Mutating a minibinder against a bacterial acyl-CoA thioesterase

The starting design is a 91-residue minibinder that rests its helices against the strands and neighbouring loops of a bacterial acyl-CoA thioesterase.

Target: MTSNLGSSSGSIHTPLPDQHPTLRVVPMPSDVNYHGDVFGGWIMSQVDIAGAILAVQRARGKVATVAVNSFVFKHPVYQGDVVSFYASIARVGRTSVTVNVEVYAQRKLGDEPAVKVTEANLTYVAVGEDRRPRPLPE

Starting design: MKPFVYAYNGKKLFAKGDEDTAKFIKKNEKAVDKILDDMLTFPLSGDDDDEKYEKLAEAMLDLAEEYQEEGGDEDDFITGLAQLLFDFLAQ

A model of the two together, with the target as the first chain:
């Protein structure tokens, strides 16, 4: 009896992107529910932080999150996962930066192959010292 | 800091925030609901329109400034608002 090793469909494991993550964190005990599942809100908050890092660098200053254009929750994140976030700039407008964020989890404190758990696309607006929208530099 | 509950669009949303931030958000429910609606609606229309993003940012920042005038921390309001949005999307 052969195992299902010959099937690649439905495999949840994937290599991490060939780049440094924008953010890599381990959820704290307060970030999980009583079943050991990490709250989706926590994941989205980390996604926002990762996206904002790129947006702040591009804007050379403060930004405000104004939109979540898409969010795809593919697999749960569990206590004990090492969670890696990969942000990239998707579009630059006059005052706005739109970013893609891909999220991977490695089970058992990174001992297992990665699973892609989330994809998101967010838009940030640059905020000036007057706390109003401002054009991006350049 | 314990979570507070906010009713929005027939769902109960949870966000972490101090009592003052939670009270400010709840007393400004009409404006907060409008902002949440806009954060979810405008991006889903598909157009990348800076003017729409700017108006939304201005609405958020106007309310944050109002909170600051009452002695609150503007960043606490912006964070609380984002957490409500994220909890809605995570449900």
């Amino acid at each position: 009896m052969t195992s299902n090793l010959g099937s690649s469909s439905g495999s949840i494991h994937t290599p991490l992107p060939d780049q440094h993550p924008t953010l890599r964190v381990v959820p704290m005990p307060s970030d999980v529910n009583y079943h050991g599942d990490v709250f989706g809100g926590w994941i989205m908050s980390q996604v926002d932080i990762a996206g904002a890092i790129l947006a702040v660098q591009r804007a050379r200053g403060k930004v405000a999150t104004v939109a979540v254009n898409s969010f795809v929750f593919k697999h749960p994140v569990y206590q004990g996962d090492v969670v890696s976030f990969y942000a990239s700039i998707a579009r630059v407008g006059r005052t706005s930066v739109t970013v893609n964020v891909e999220v991977y989890a490695q089970r058992k404190l990174g001992d297992e192959p990665a699973v892609k758990v989330t994809e998101a696309n967010l838009t940030y607006v640059a905020v000036g010292e007057d706390r109003r929208p401002r054009p991006l530099p350049e | 800091m314990k979570p507070f509950v906010y009713a929005y669009n027939g769902k109960k949303l949870f966000a972490k925030g101090d009592e003052d931030t939670a009270k400010f958000i709840k007393k400004n429910e009409k404006a907060v609901d409008k902002i949440l609606d806009d954060m979810l609606t405008f991006p889903l229309s598909g157009d990348d329109d800076d003017e729409k993003y700017e108006k939304l940012a201005e609405a958020m920042l106007d309310l944050a400034e109002e909170y600051q005038e009452e002695g609150g921390d503007e960043d606490d309001f912006i964070t609380g608002l984002a957490q409500l949005l994220f909890d809605f999307l995570a449900q």

Binder helix 3 lays Y53, L56, A57 and L61 across target V66, T123, V125 and V127. Helix 4 sets F86 and L89 against target M44 and V68, while helix 2 contributes M39 and P43. Around these largely nonpolar contacts, acidic binder residues pair with target R91, R94, R131 and R132.

Below, residues belong to the binder unless marked as the target's. All structures and effects on binding are computed, not measured.

1. Is P43I deleterious to binding of the target? Prediction: Yes, it is deleterious. In helix 2, proline lies against target A67, whereas isoleucine meets target V68 instead. That exchange does not by itself explain the loss. The starting design remains the running best.

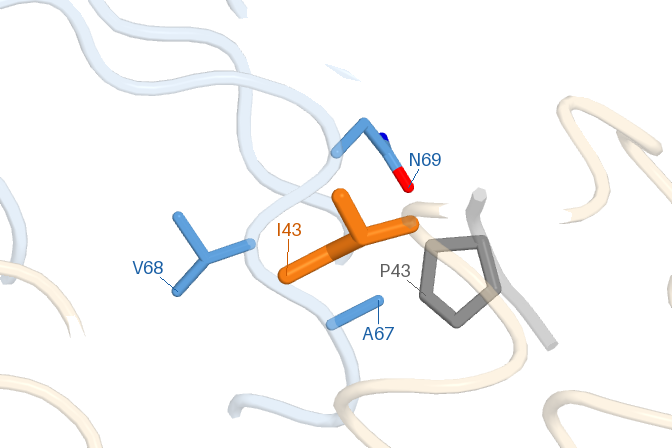
P43I near target A67, V68 and N69, with the old side chain gray, the new one orange and target residues blue. Each close-up shows one of several predicted models, with close polar atoms joined by dashes; a bond that most other predictions lack is treated as absent in the text.

2. What do D48N and D75S do to binding? Prediction: Nothing notable; modelled binding holds steady. Loop residue 48 gives up its salt bridge to target R91 but still touches it, suggesting that the charge pair adds little. Position 75, in helix 4, has no lasting contact before or after. Neither mutation is kept.

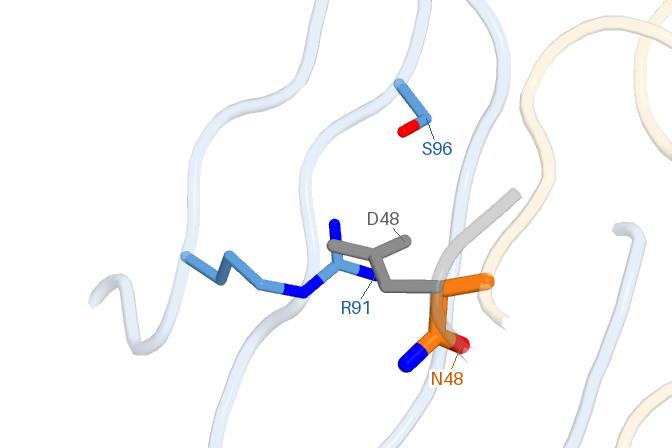
D48N beside target R91 and S96.

3. Could you tell me whether the D48E variant loses or gains affinity relative to the running best? Prediction: Neither gain nor loss is expected. The longer glutamate only grazes target R91, while L85 and A90 pick up target V68 and F73, respectively. The salt bridge again seems dispensable, and D48 stays.

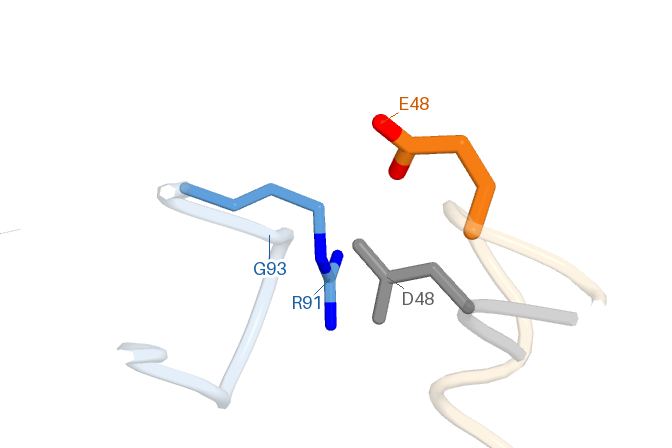
D48E with target R91 and G93, the old binder laid onto the new pose.

4. Are Y53I and L89I deleterious to binding? Prediction: No, they are advantageous. In helix 3, I53 keeps target T123 and trades target V66 for S96. In helix 4, I89 holds target M44 and V68 and adds F71. M60 now reaches target V66, although D50 loses its hydrogen bond to target S96. The isoleucines may let the helices fit the strands better, but neither can be credited alone. Both carry forward.

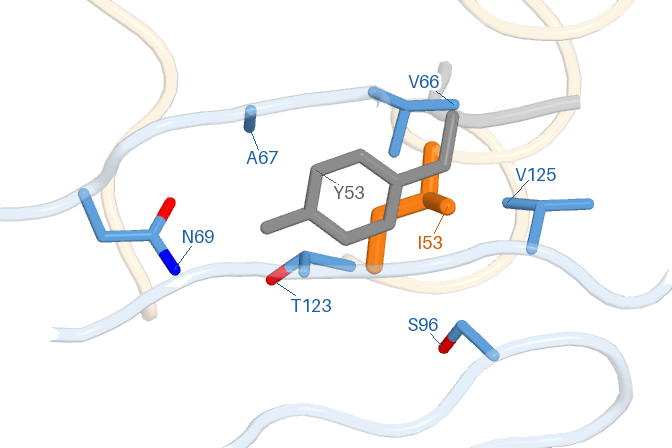
Y53I among target V66, A67, N69, S96, T123 and V125.

5. What do E54Q and F86L do to binding? Prediction: They weaken modelled binding. In helix 3, E54 makes a salt bridge to target R94 and a hydrogen bond to target T95; neutral glutamine only rests on target P133. In helix 4, the smaller L86 retains target M44 and D48 but loses S45 and V68. Either loss could be responsible, and the variant is dropped.

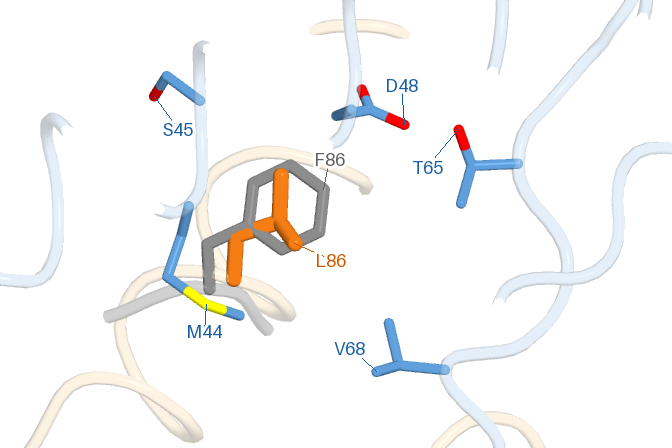
F86L with target M44, S45, D48, T65 and V68.

6. Does the variant with M39G and D62E lose or gain affinity? Prediction: It loses affinity. M39 contacts target V66 and shares a backbone hydrogen bond with target V68, but glycine merely brushes that strand. In helix 3, E62 keeps the charge yet loses the salt bridge to target R132, so side-chain length may matter. The running best stands.

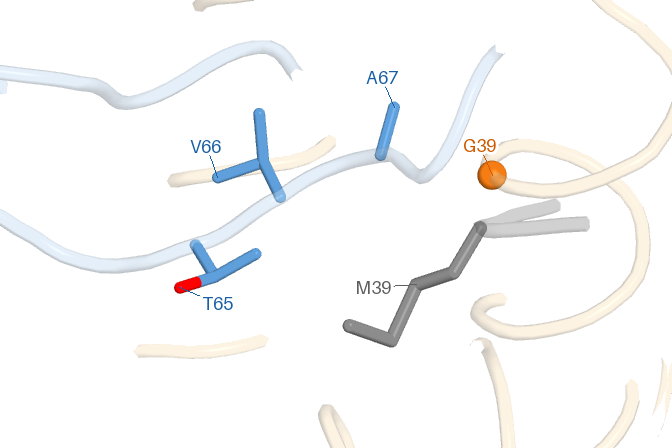
M39G beside target T65, V66 and A67.

7. Are M39G, E54Q and I89Q deleterious together? Prediction: Yes, severely, and no reliable bound arrangement emerges. The variant removes the methionine on target V66 and the charge facing target R94, and puts a polar amide where isoleucine meets target M44, V68 and F71. These costs plausibly add up. None is kept.

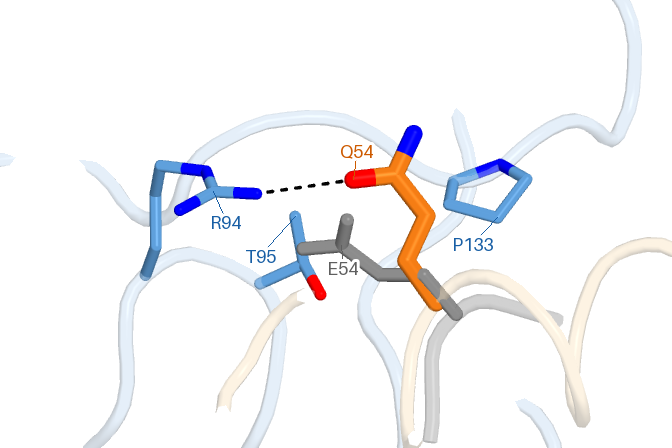
E54Q with target R94, T95 and P133.

8. What do D50A, L56F and D75A do to binding? Prediction: They weaken it greatly, leaving the binder's placement uncertain. In the running best, D50 of helix 3 hydrogen-bonds to the backbone of target R94, L56 touches target V66, and D75 pairs with target K62. Alanine side chains can make neither polar link, and phenylalanine may crowd the valine. The variant is discarded.

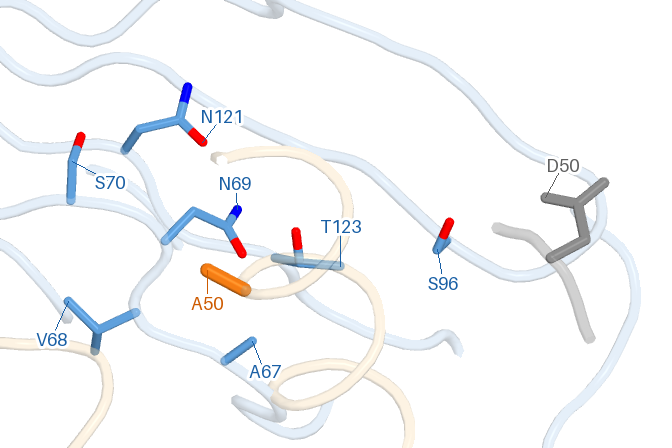
D50A laid onto the earlier design's pose, with target A67, V68, N69, S70, S96, N121 and T123.

9. Could you say whether combining M39Y, D50T and A57W loses or gains affinity? Prediction: A large loss is expected, with no trustworthy complex. A57 in helix 3 sits against target V125, where tryptophan probably lacks room. The other mutations may disturb the contacts with target V66 and R94, so the blame cannot be divided. All three are dropped.

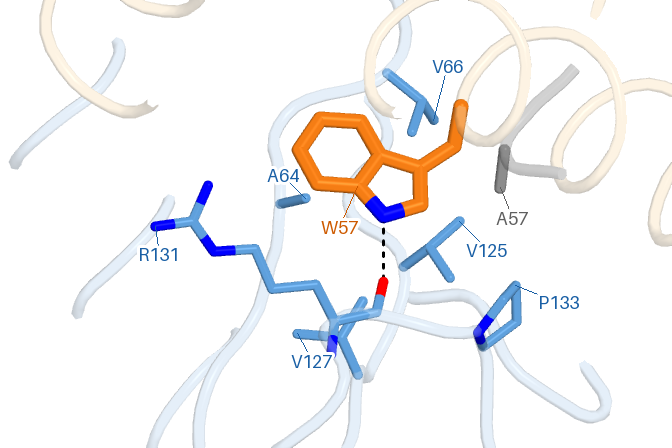
A57W among target A64, V66, V125, V127, R131 and P133.

10. Is P43I deleterious when made on the present running best? Prediction: No, it is advantageous. Proline has no stable contact here, whereas isoleucine reaches target N69. F86 adds target F71 and L122, and D48 pairs with target R91, though some other contacts lapse. The contrast with variant 1 suggests that the benefit depends on I53, I89 or both. P43I carries forward.

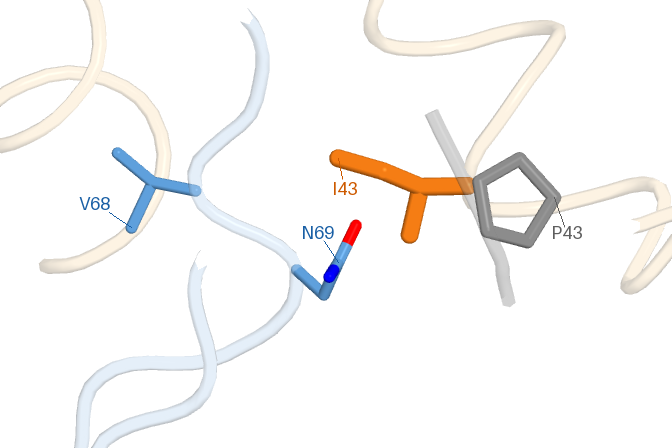
P43I beside target V68 and N69.

11. What does D48F do to binding? Prediction: It sharply weakens modelled binding, and the binder cannot be placed with confidence. Phenylalanine cannot form the loop's salt bridge to target R91, but variants 2 and 3 lose that bridge harmlessly, so the contacts leave this result unexplained. The running best is unchanged.

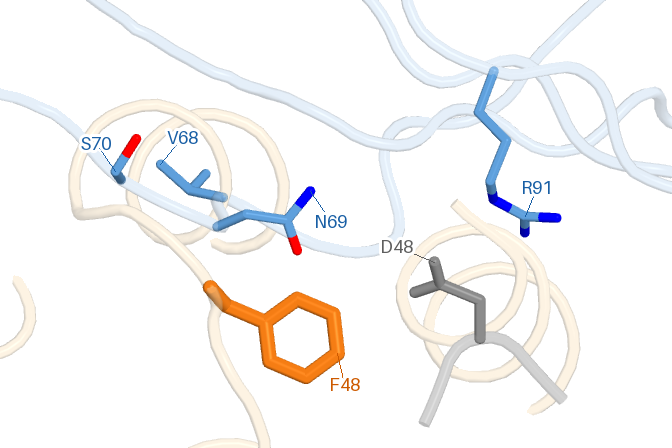
D48F laid onto the earlier design's pose, with target V68, N69, S70 and R91.

12. Does the L56V variant lose or gain affinity relative to the running best? Prediction: It loses affinity. Leucine extends from helix 3 to target V66, which the shorter valine scarcely reaches. F86 also loses target F71, and I89 loses target S70. Poorer packing probably outweighs the few contacts regained elsewhere, and L56 stays.

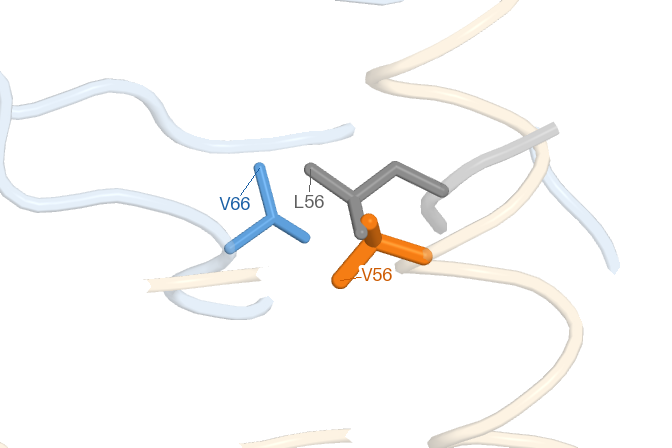
L56V next to target V66.

13. Are L44E, D48F and G80A deleterious together? Prediction: No, they are advantageous. F48 replaces the salt bridge with a ring lying against target N69, R91 and T98, and E74 regains contact with target R131. Positions 44 in helix 2 and 80 in helix 4 have no persistent target contact before or after. Yet D48F alone fares badly, so one or both companions matter, perhaps by steadying the fold, as alanine often does when it replaces a helical glycine. All three carry forward.

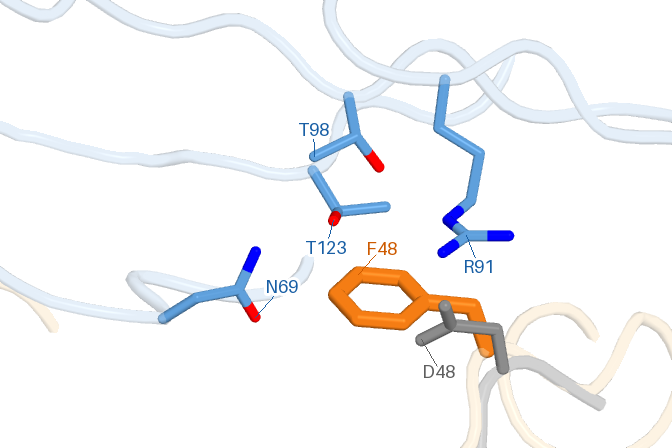
D48F with target N69, R91, T98 and T123.

14. What do D50Y and E54Y do to binding? Prediction: They weaken it greatly, and the model finds no dependable placement. The two acids normally hold the target loop at R94 and T95 through hydrogen bonds and a salt bridge. Bulky, uncharged tyrosines probably cannot reproduce that grip. Both acids stay.

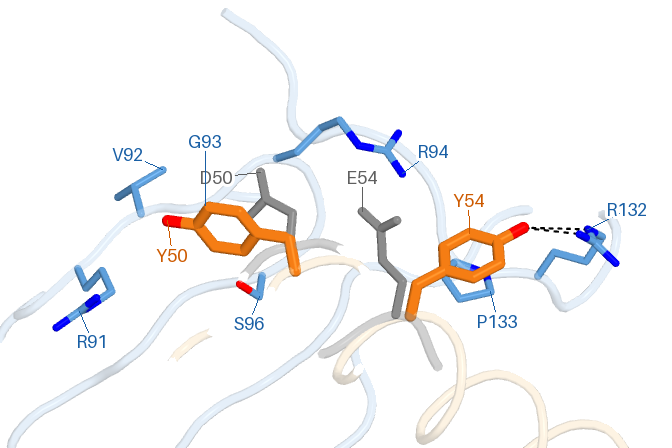
E54Y and D50Y with target R91, V92, G93, R94, S96, R132 and P133.

15. Could you tell me whether the variant with K12Q, Q68E and A82K loses or gains affinity? Prediction: Computed affinity falls steeply, and the bound position is unclear. K12 in strand 2 has no regular target contact, Q68 in helix 3 hydrogen-bonds to target R131, and A82 in helix 4 skims target D48 and T65. Lysine may be too long for that gap despite the nearby acid, but its effect is not isolated. None is kept.

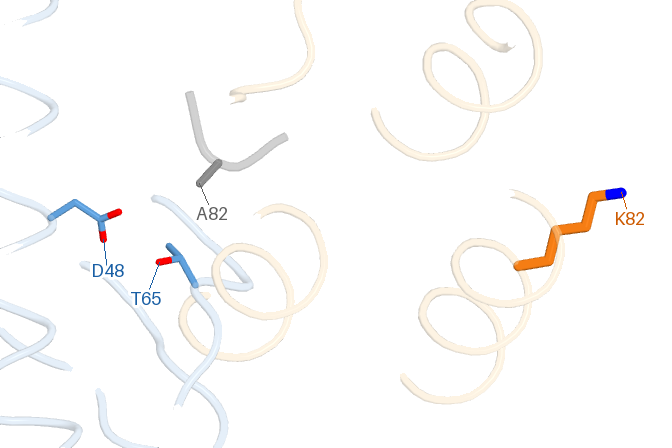
A82K laid onto the earlier design's pose, with target D48 and T65.

16. Are A57M and A90Y deleterious to binding? Prediction: Yes, strongly, with no convincing complex. A57 faces target V125, and A90 in helix 4 faces target F71 and F73. Larger side chains may push the helices off the strands, in line with variant 9. Both alanines remain.

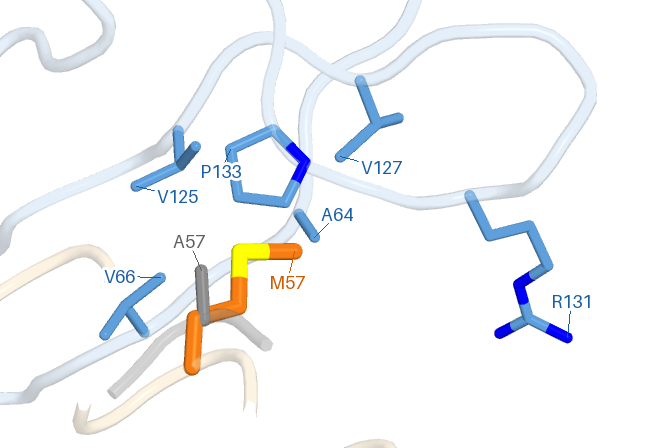
A57M among target A64, V66, V125, V127, R131 and P133.

17. What do E54P and E58Y do to binding? Prediction: They weaken modelled binding by a wide margin. Proline forfeits the polar links to target R94 and T95 and may distort helix 3. Y58 keeps target P133 and adds R132, while L61 loses that arginine and F48 loses target T98. The proline is a plausible cause, though untested alone. The variant is dropped.

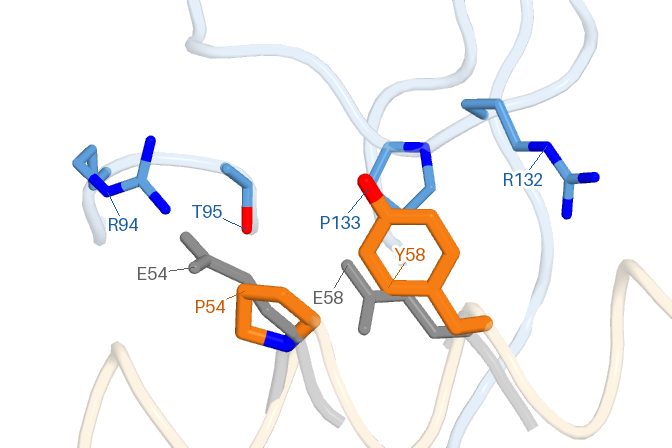
E54P and E58Y with target R94, T95, R132 and P133.

The overall best is variant 13, carrying P43I, L44E, D48F, Y53I, G80A and L89I. It is predicted to bind far better than the starting design, with a confidently modelled interface.

Final design: MKPFVYAYNGKKLFAKGDEDTAKFIKKNEKAVDKILDDMLTFIESGDFDDEKIEKLAEAMLDLAEEYQEEGGDEDDFITALAQLLFDFIAQ

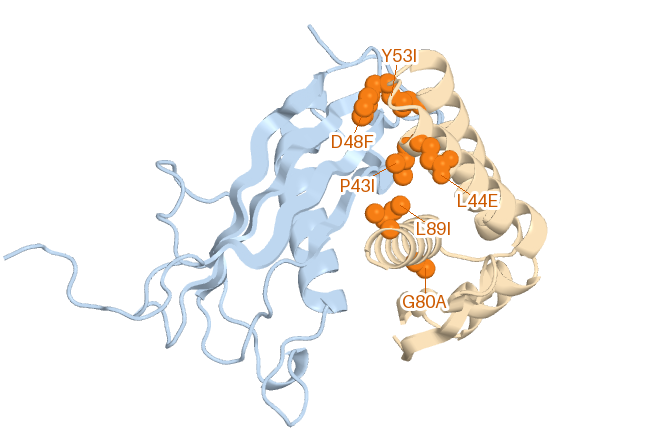
The whole final complex, with the target pale blue, the binder pale orange and side chains that differ from the start as orange spheres.

The predictions favor closely fitted nonpolar side chains along the target's strands: I53 on target S96 and T123, M60 on target V66, and F86 and I89 around target V68 and F71. They favor leucine over valine at 56 and, on the evidence of combined mutations, methionine at 39 and small residues at 57, 82 and 90. I43 and F48 help near target N69, but only alongside their accompanying mutations.

At the target's basic loops, the predictions favor acids: D50 and E54 for target R94 and T95, and D62 for target R132, while the charge at 48 is dispensable. They argue against removing the acids at 50 and 54, making 89 polar, or adding bulk where an alanine already meets the target.